The target was a flavodoxin-like domain-containing protein from unclassified Chloroflexota, possibly a single domain of it: MSMSNKILVTYASRTGATAGVAEAIAKTLAENGAEVDVYPMQEVFNLTPYHAVIAGSAVQNRQWLPEAMQFIRTHQTELNRKPFAMFLCA

The starting binder was a 116-residue nanobody: EVKLVESGGGLVQPGGSLRLSCAASGSISDFIAVGWYRQTPGKQRDLVADITSLDITSYGDSVKGRFTISRDNTKNTVYLQMNSLKPEDTAVYYCYGRTYTTEKYWGQGTQVTVSS

In silico complex, binder last:
């Protein structure tokens, strides 16, 4: 844990529910010694500072929100090289 | 409707300290994150620090270890303690808040100048 990598918890949310879940995940990680940033996806421009990414999206019409799909497409190469987990809020 | 007002900027010598305050006219609990960006002429605003409603803090790389963000919900205020100030910290510092629905609110800015 003293050598923990910086983790990004990022989200796409419309009503705030997914943002709240992202914050709770980040709090749990931080309490266990992780260095964690929490940002909405549209404010994340590069993944270089992060060794791991947790990305969550609200679901609309059985799909991730458009900004979440764009985030994945924009960062696909880096996400394929890093530990990456996703969560969904219906 | 929500207004953010910064205070505490000024002129300080290298190695010195300043504390910035940002008072919100509404409840800071309406924001998922509140914090500070800074801007030098001709450049984009850069993250300095922010703090979430669950006290998760984030810092720009150039200020990590020197600056500390905190909040006081009873005073509806966010603080930035700036230690070991360097000339490259000279900038206009903007308070900002981000809501759970991703709206952003900005203060008017306060000048911090680090010069001998």
């Amino acid at each position: 844990m003293s050598m923990s990598n910086k983790i990004l918890v990022t989200y796409a949310s419309r009503t705030g529910a997914t943002a709240g879940v992202a914050e709770a995940i980040a709090k749990t990680l931080a309490e266990n010694g992780a260095e964690v940033d929490v940002y909405p996806m549209q404010e994340v421009f590069n993944l270089t500072p992060y060794h791991a990414v947790i990305a969550g999206s609200a679901v609309q019409n059985r799909q991730w929100l458009p900004e979440a799909m764009q985030f994945i497409r924009t960062h696909q190469t880096e996400l394929n090289r890093k530990p990456f987990a996703m969560f969904l809020c219906a | 409707e929500v207004k953010l007002v910064e205070s505490g900027g000024g002129l300080v010598q290298p190695g010195g300290s300043l504390r910035l305050s940002c008072a919100a006219s509404g409840s800071i609990s309406d924001f998922i994150a509140v914090g500070w960006y800074r801007q030098t002429p001709g450049k984009q605003r850069d993250l300095v620090a922010d703090i979430t409603s669950l006290d998760i803090t984030s810092y720009g790389d150039s200020v990590k270890g020197r600056f500390t963000i905190s909040r006081d919900n009873t005073k509806n205020t966010v603080y930035l303690q700036m230690n070991s100030l360097k000339p490259e910290d000279t900038a206009v510092y903007y308070c900002y808040g981000r809501t759970y629905t991703t709206e952003k609110y900005w203060g008017q800015g306060t000048q911090v100048t680090v010069s001998s």

Residues are numbered sequentially along each chain, not by an antibody scheme. The site spanned a target helix bearing Ala19, Glu23 and Lys27, the loop before it, a strand from Val36 to Pro40, and nearby Glu43. The binder's CDR2 lay against the helix and strand, CDR1 touched the helix, and CDR3 reached across to target Glu43. All structures and binding outcomes here came from computation, not measurement.

The first variant put asparagine in place of Ser53, phenylalanine in place of Leu54, glycine in place of Tyr100 and threonine in place of Lys104. In CDR2, Ser53 had hydrogen-bonded to target Glu23, and Leu54 had lain against target Glu23 and Lys27. In CDR3, Tyr100 had covered target Ala19 and Gly20, and Lys104 had paired with target Glu43. The predicted verdict was detrimental. No reliable binding geometry emerged, and no single substitution could be blamed.

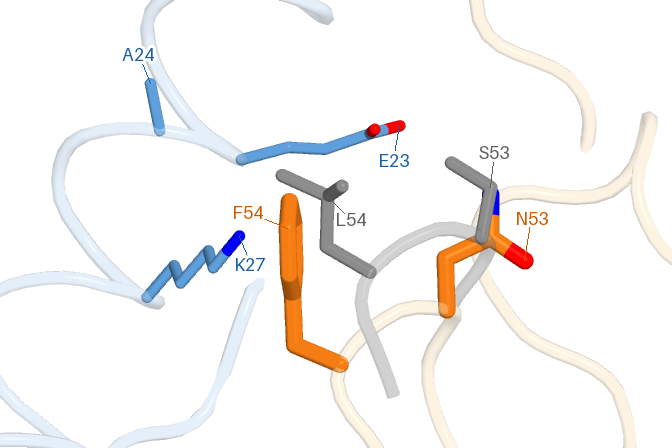
Phenylalanine in place of Leu54 and asparagine in place of Ser53, with old side chains gray, new ones orange, and target Glu23, Ala24 and Lys27 blue. Throughout, dashed lines are the polar contacts of just the one model drawn; the description keeps to bonds found in a majority of the models.

Serine in place of Tyr100 removed the ring resting on target Ala19 and Gly20. With it, the binder was predicted to underperform the current lead, still the starting design. Its placement was uncertain, but serine was probably too short to cover the flat patch left by these small helix residues.

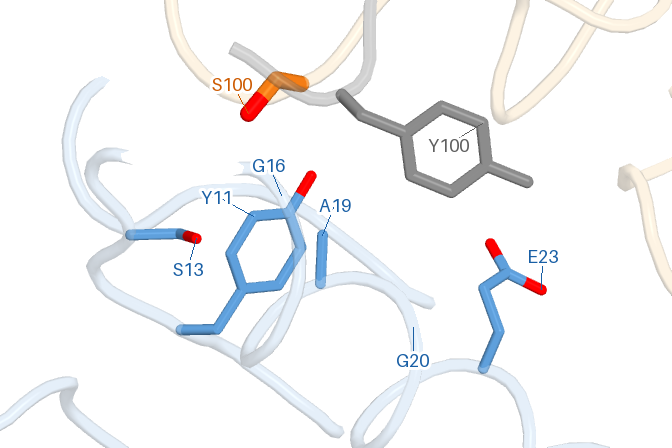
Serine in place of Tyr100, near target Gly16, Ala19, Gly20 and Glu23.

Next came tyrosine in place of Asp50, isoleucine in place of Leu54, lysine in place of Tyr100 and aspartate in place of Thr102. Leu54 and Tyr100 had rested on the target helix, whereas Asp50 had only grazed target Tyr39, and Thr102 target Ser13 and Gln42. Weaker binding was computed. With no dependable model of the complex, disturbed helix packing was only one possible cause.

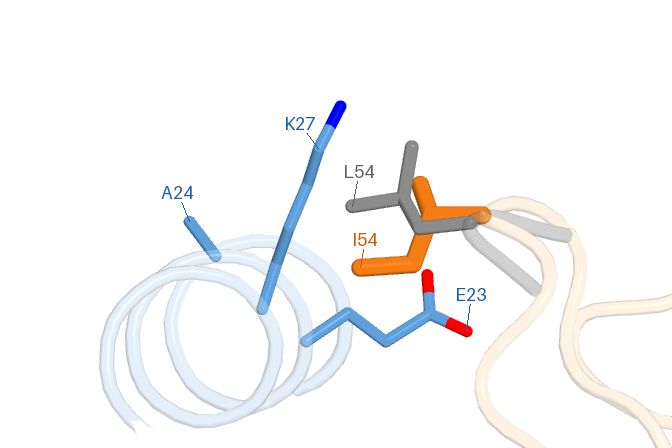
Isoleucine in place of Leu54, near target Glu23, Ala24 and Lys27.

Asparagine in place of Thr52 changed a CDR2 residue that both hydrogen-bonded to target Glu23 and pressed against it. The substitution was predicted to be detrimental, and the binding mode was unresolved. Asparagine can also donate hydrogen bonds, so threonine's shorter reach and branched shape may have mattered.

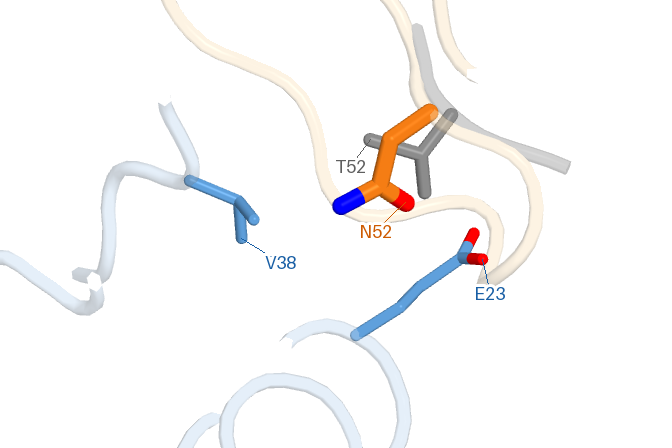
Asparagine in place of Thr52, overlaid on the earlier design's pose near target Glu23 and Val38.

Glutamate in place of Lys104 reversed the charge of a side chain salt-bridged to target Glu43. This binder was expected to fall short of the current lead. It could not be positioned reliably, but turning an attraction into a repulsion between carboxylates was a plausible cause.

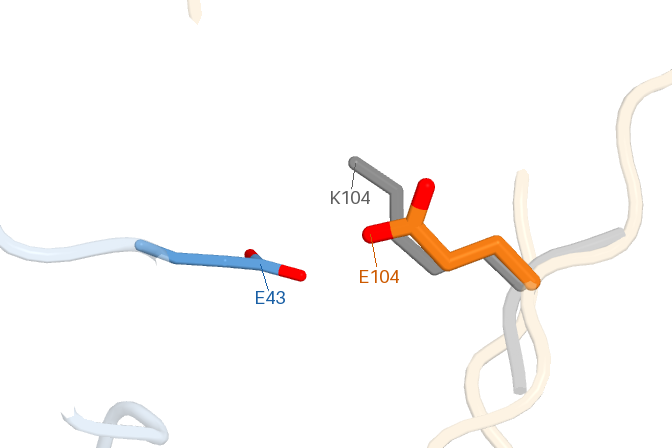
Glutamate in place of Lys104, overlaid on the earlier design's pose near target Glu43.

Alanine in place of Leu54 trimmed a residue that met target Glu23 and Lys27 through both packing and backbone hydrogen bonds. Computed binding weakened, and the geometry was uncertain. Since alanine keeps the same backbone groups, the likelier loss was leucine's nonpolar contact with the stems of those charged side chains.

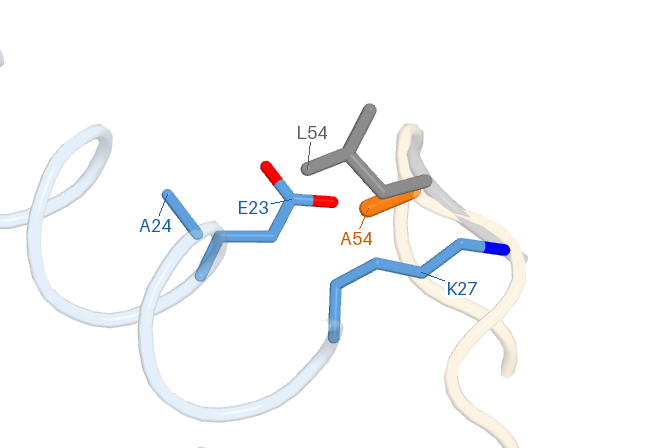
Alanine in place of Leu54, overlaid on the earlier design's pose near target Glu23, Ala24 and Lys27.

Phenylalanine in place of Ile32 enlarged the CDR1 residue nestled against target Ala19 and Glu23. The modelled effect was detrimental. No trustworthy arrangement was found, though a rigid ring may have been too bulky for this spot beside the helix.

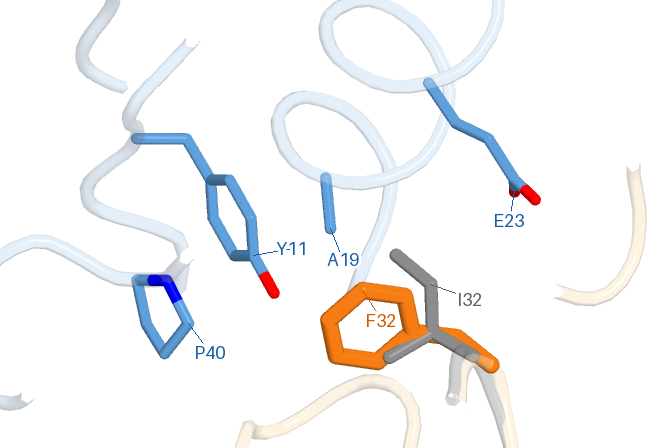
Phenylalanine in place of Ile32, overlaid on the earlier design's pose near target Tyr11, Ala19, Glu23 and Pro40.

Another variant combined valine in place of Thr52, glycine in place of Ser58, glutamate in place of Tyr100 and arginine in place of Lys104. Thr52 and Ser58 had hydrogen-bonded to target Glu23 and Asp37 respectively, Tyr100 had covered the helix, and Lys104 had paired with target Glu43. The binder was predicted to trail the current lead and had no well-defined placement. Losing two hydroxyls or bringing an acid near target Glu23 could each have contributed.

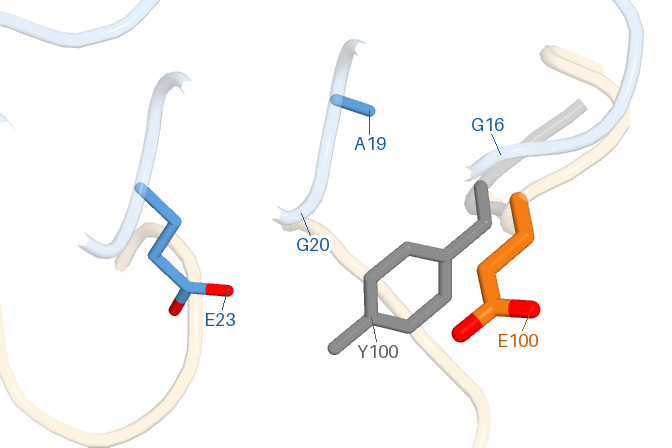
Glutamate in place of Tyr100, overlaid on the earlier design's pose near target Gly16, Ala19, Gly20 and Glu23.

Aspartate in place of Thr102, now alone, altered a CDR3 residue that had merely brushed target Ser13 and Gln42. Tighter binding was computed, and this variant became the current lead. Asp102 sat near the like charge of target Glu43, so its own contacts did not explain the gain. Binder Asp50 acquired a hydrogen bond to target Tyr39, perhaps through a small shift in how the nanobody sat.

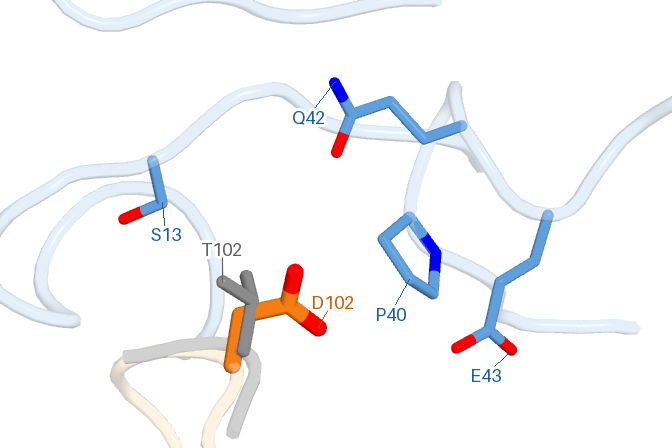
Aspartate in place of Thr102, near target Ser13, Pro40, Gln42 and Glu43.

Glutamate in place of Thr101 changed the adjacent CDR3 residue, which leaned on target Thr15. The predicted effect was inconsequential, and the substitution was not kept. Glutamate preserved that contact, suggesting some tolerance beside the target loop, while binder Arg98 lost a hydrogen bond to the backbone of target Val38.

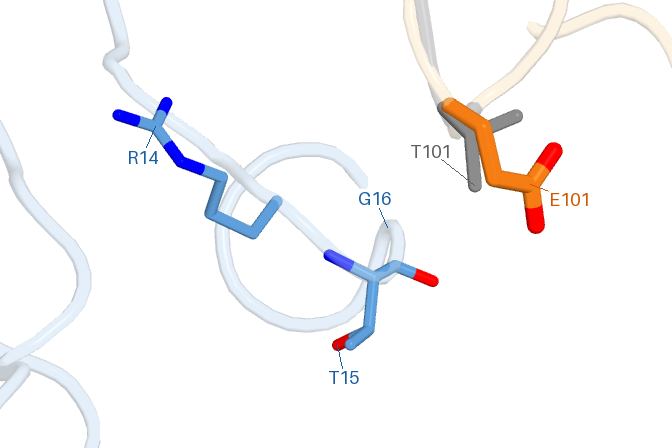
Glutamate in place of Thr101, near target Arg14, Thr15 and Gly16.

Threonine in place of Ser58 added a methyl group to the CDR2 residue hydrogen-bonded to target Asp37. With it, the binder was expected to underperform the current lead. Yet the bond survived, Thr58 gained packing against target Asp37, and binder Lys104 did likewise against target Glu43. The contacts did not account for the result.

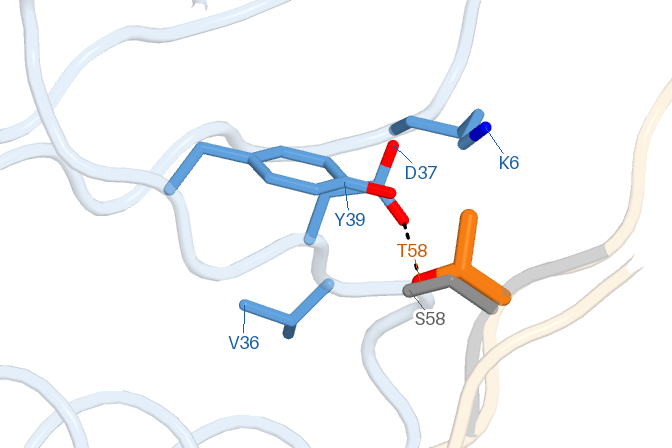
Threonine in place of Ser58, near target Lys6, Val36, Asp37 and Tyr39.

Asparagine in place of Ser53 was then tried by itself. The serine had hydrogen-bonded to target Glu23 through both backbone and side chain. Computed binding tightened, and Asn53 joined Asp102 in the current lead. Only the backbone bond remained, so the serine hydroxyl was apparently dispensable, although the contacts left asparagine's advantage unexplained.

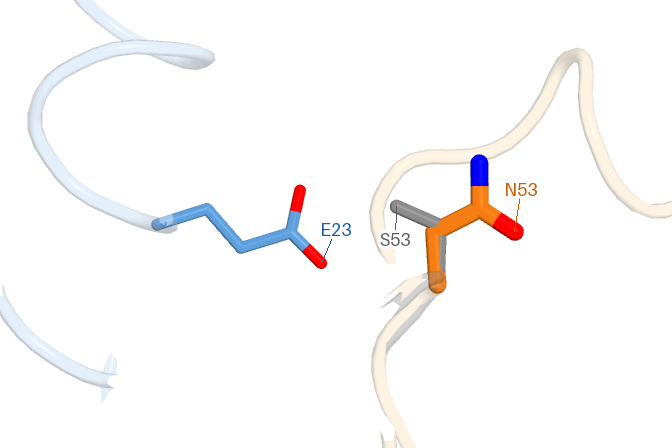
Asparagine in place of Ser53, near target Glu23.

Leucine in place of Asn53 made the same position nonpolar, where the backbone had bonded to target Glu23. The predicted verdict was strongly detrimental, and the complex could not be modelled with confidence. Given that serine and asparagine were both accommodated, this position beside a carboxylate probably preferred a small polar group.

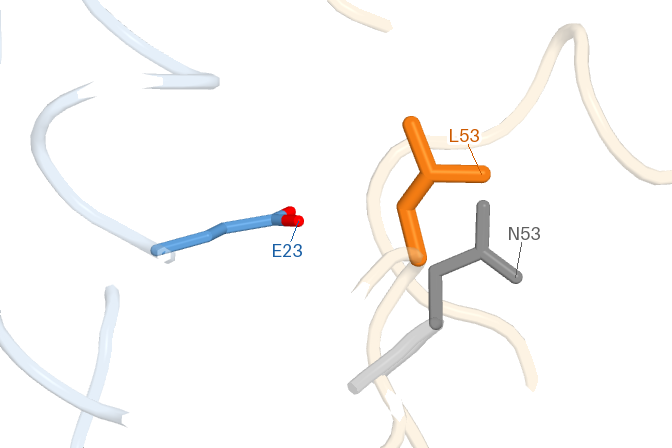
Leucine in place of Asn53, near target Glu23.

Arginine in place of Tyr96 put a positive charge at the base of CDR3, where tyrosine had made no consistent target contact. The binder was predicted to outperform the current lead and replaced it. Arg96 formed a salt bridge with target Glu43, while binder Arg98 gave up its own and binder Asp50 lost its bond to target Tyr39. Position 96 may have offered a better approach to that carboxylate.

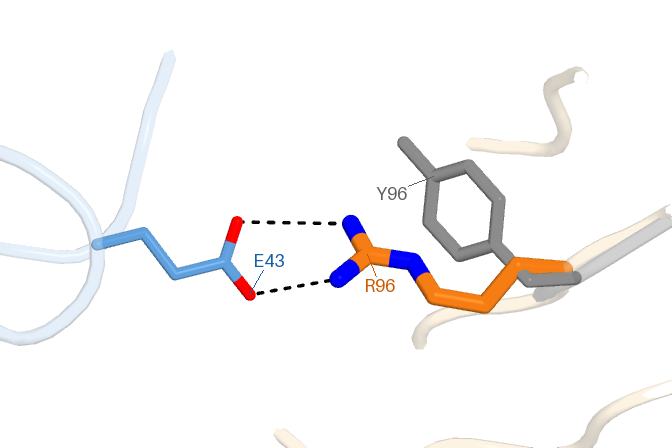
Arginine in place of Tyr96, near target Glu43.

Phenylalanine in place of Asp102 removed an acid that by now rested on target Pro40, still close to target Glu43. Much weaker binding was computed, with no reliable docking arrangement. Any relief of repulsion was apparently outweighed, perhaps because the ring crowded a space that had accommodated threonine and aspartate.

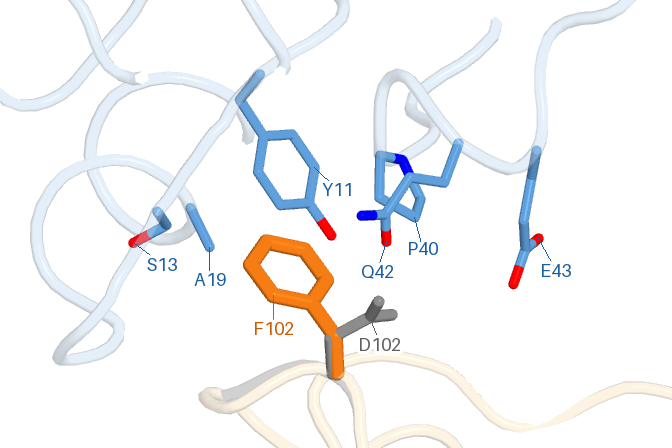
Phenylalanine in place of Asp102, overlaid on the earlier design's pose near target Ser13, Pro40, Gln42 and Glu43.

The next variant carried tyrosine in place of Thr52, phenylalanine in place of Leu54, arginine in place of Ser58 and proline in place of Arg96. Thr52 and Leu54 had held target Glu23, with Leu54 also on target Lys27, while Ser58 had bonded to target Asp37 and Arg96 to target Glu43. The modelled effect was severely detrimental, and placement was uncertain. Crowding in CDR2, a lost salt bridge and backbone strain from proline were all possible but inseparable.

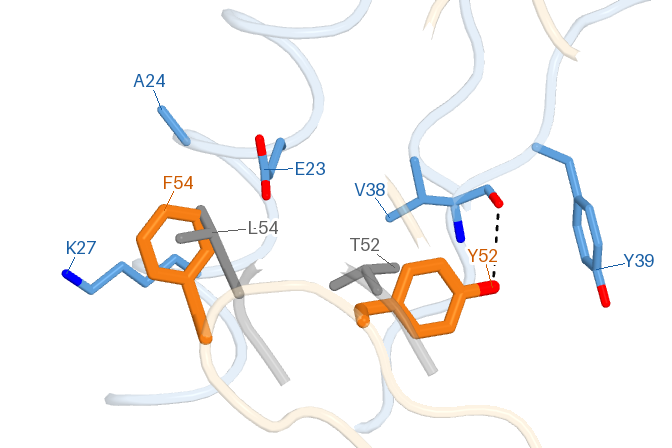
Phenylalanine in place of Leu54 and tyrosine in place of Thr52, near target Glu23, Lys27, Val38 and Tyr39.

Methionine in place of Ile32 came with glutamate in place of both Asp50 and Thr101, and aspartate in place of Glu103. Ile32 had by then been touching target Tyr11, Ala19 and Glu23. Asp50 had grazed target Tyr39, Thr101 had leaned on target Thr15, and Glu103 had lacked a steady partner. The binder was predicted to outperform the current lead, and all four substitutions were kept. Met32 and Glu101 retained their predecessors' partners, Glu50 skimmed target Val38 and Tyr39, and Asp103 made no lasting contact. Binder Tyr100 gained packing against target Glu23. Flexible methionine may have eased the fit, but no substitution could be credited individually.

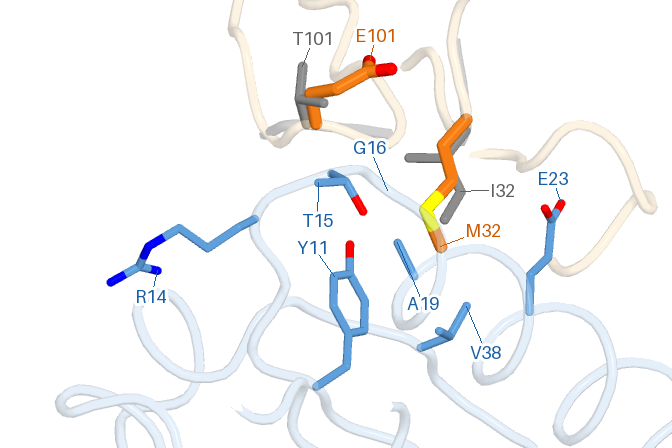
Methionine in place of Ile32 and glutamate in place of Thr101, near target Tyr11, Thr15, Ala19 and Glu23.

Asparagine in place of Met32 put a short amide where methionine had touched target Tyr11, Ala19 and Glu23. Computed binding was far weaker, and the binding mode was unresolved. Together with the phenylalanine result, this suggested that the patch suited a nonpolar side chain without a bulky ring.

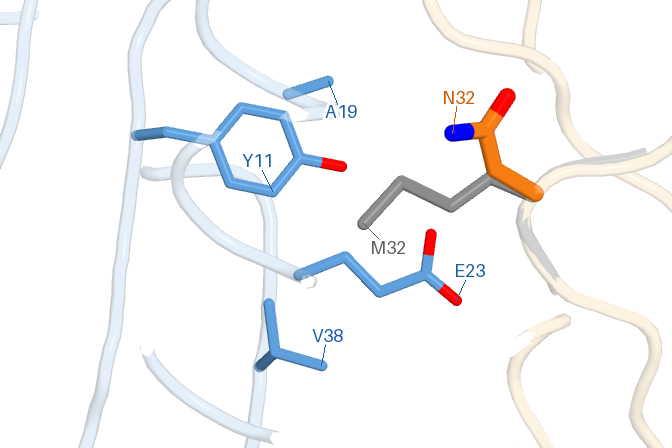
Asparagine in place of Met32, overlaid on the earlier design's pose near target Tyr11, Ala19, Glu23 and Val38.

The best design overall carried Met32, Glu50, Asn53, Arg96, Glu101, Asp102 and Asp103. It was predicted to bind far better than the starting nanobody, through a confidently modelled interface.

Its sequence was: EVKLVESGGGLVQPGGSLRLSCAASGSISDFMAVGWYRQTPGKQRDLVAEITNLDITSYGDSVKGRFTISRDNTKNTVYLQMNSLKPEDTAVYYCRGRTYEDDKYWGQGTQVTVSS

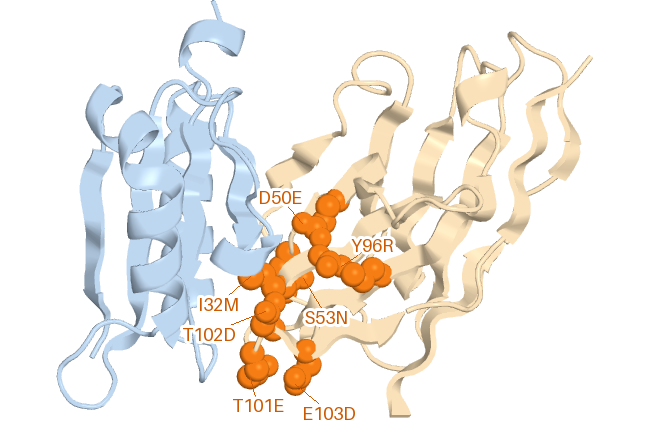
The whole final complex, with the target pale blue, the binder pale orange and the side chains that differ from the start as orange spheres.

The predictions favored a binder that surrounded target Glu23 and covered its helix. That meant a nonpolar, nonaromatic side chain such as methionine at binder position 32, threonine at 52, a small polar residue at 53, preferably asparagine, leucine at 54 and tyrosine at 100. Along the target strand, they preferred serine at binder position 58 for the bond to target Asp37. Binder Leu47, Ile56, Lys64 and Arg98 also made contacts but were never varied.

Around target Glu43, the predictions favored positive charges at binder positions 96 and 104, yet aspartate at 102 despite its like charge. Position 101 accepted threonine or glutamate. They disfavored phenylalanine at 32 or 102, asparagine at 32 or 52, leucine at 53, threonine at 58, shortening Leu54 or Tyr100, and an acid at 104.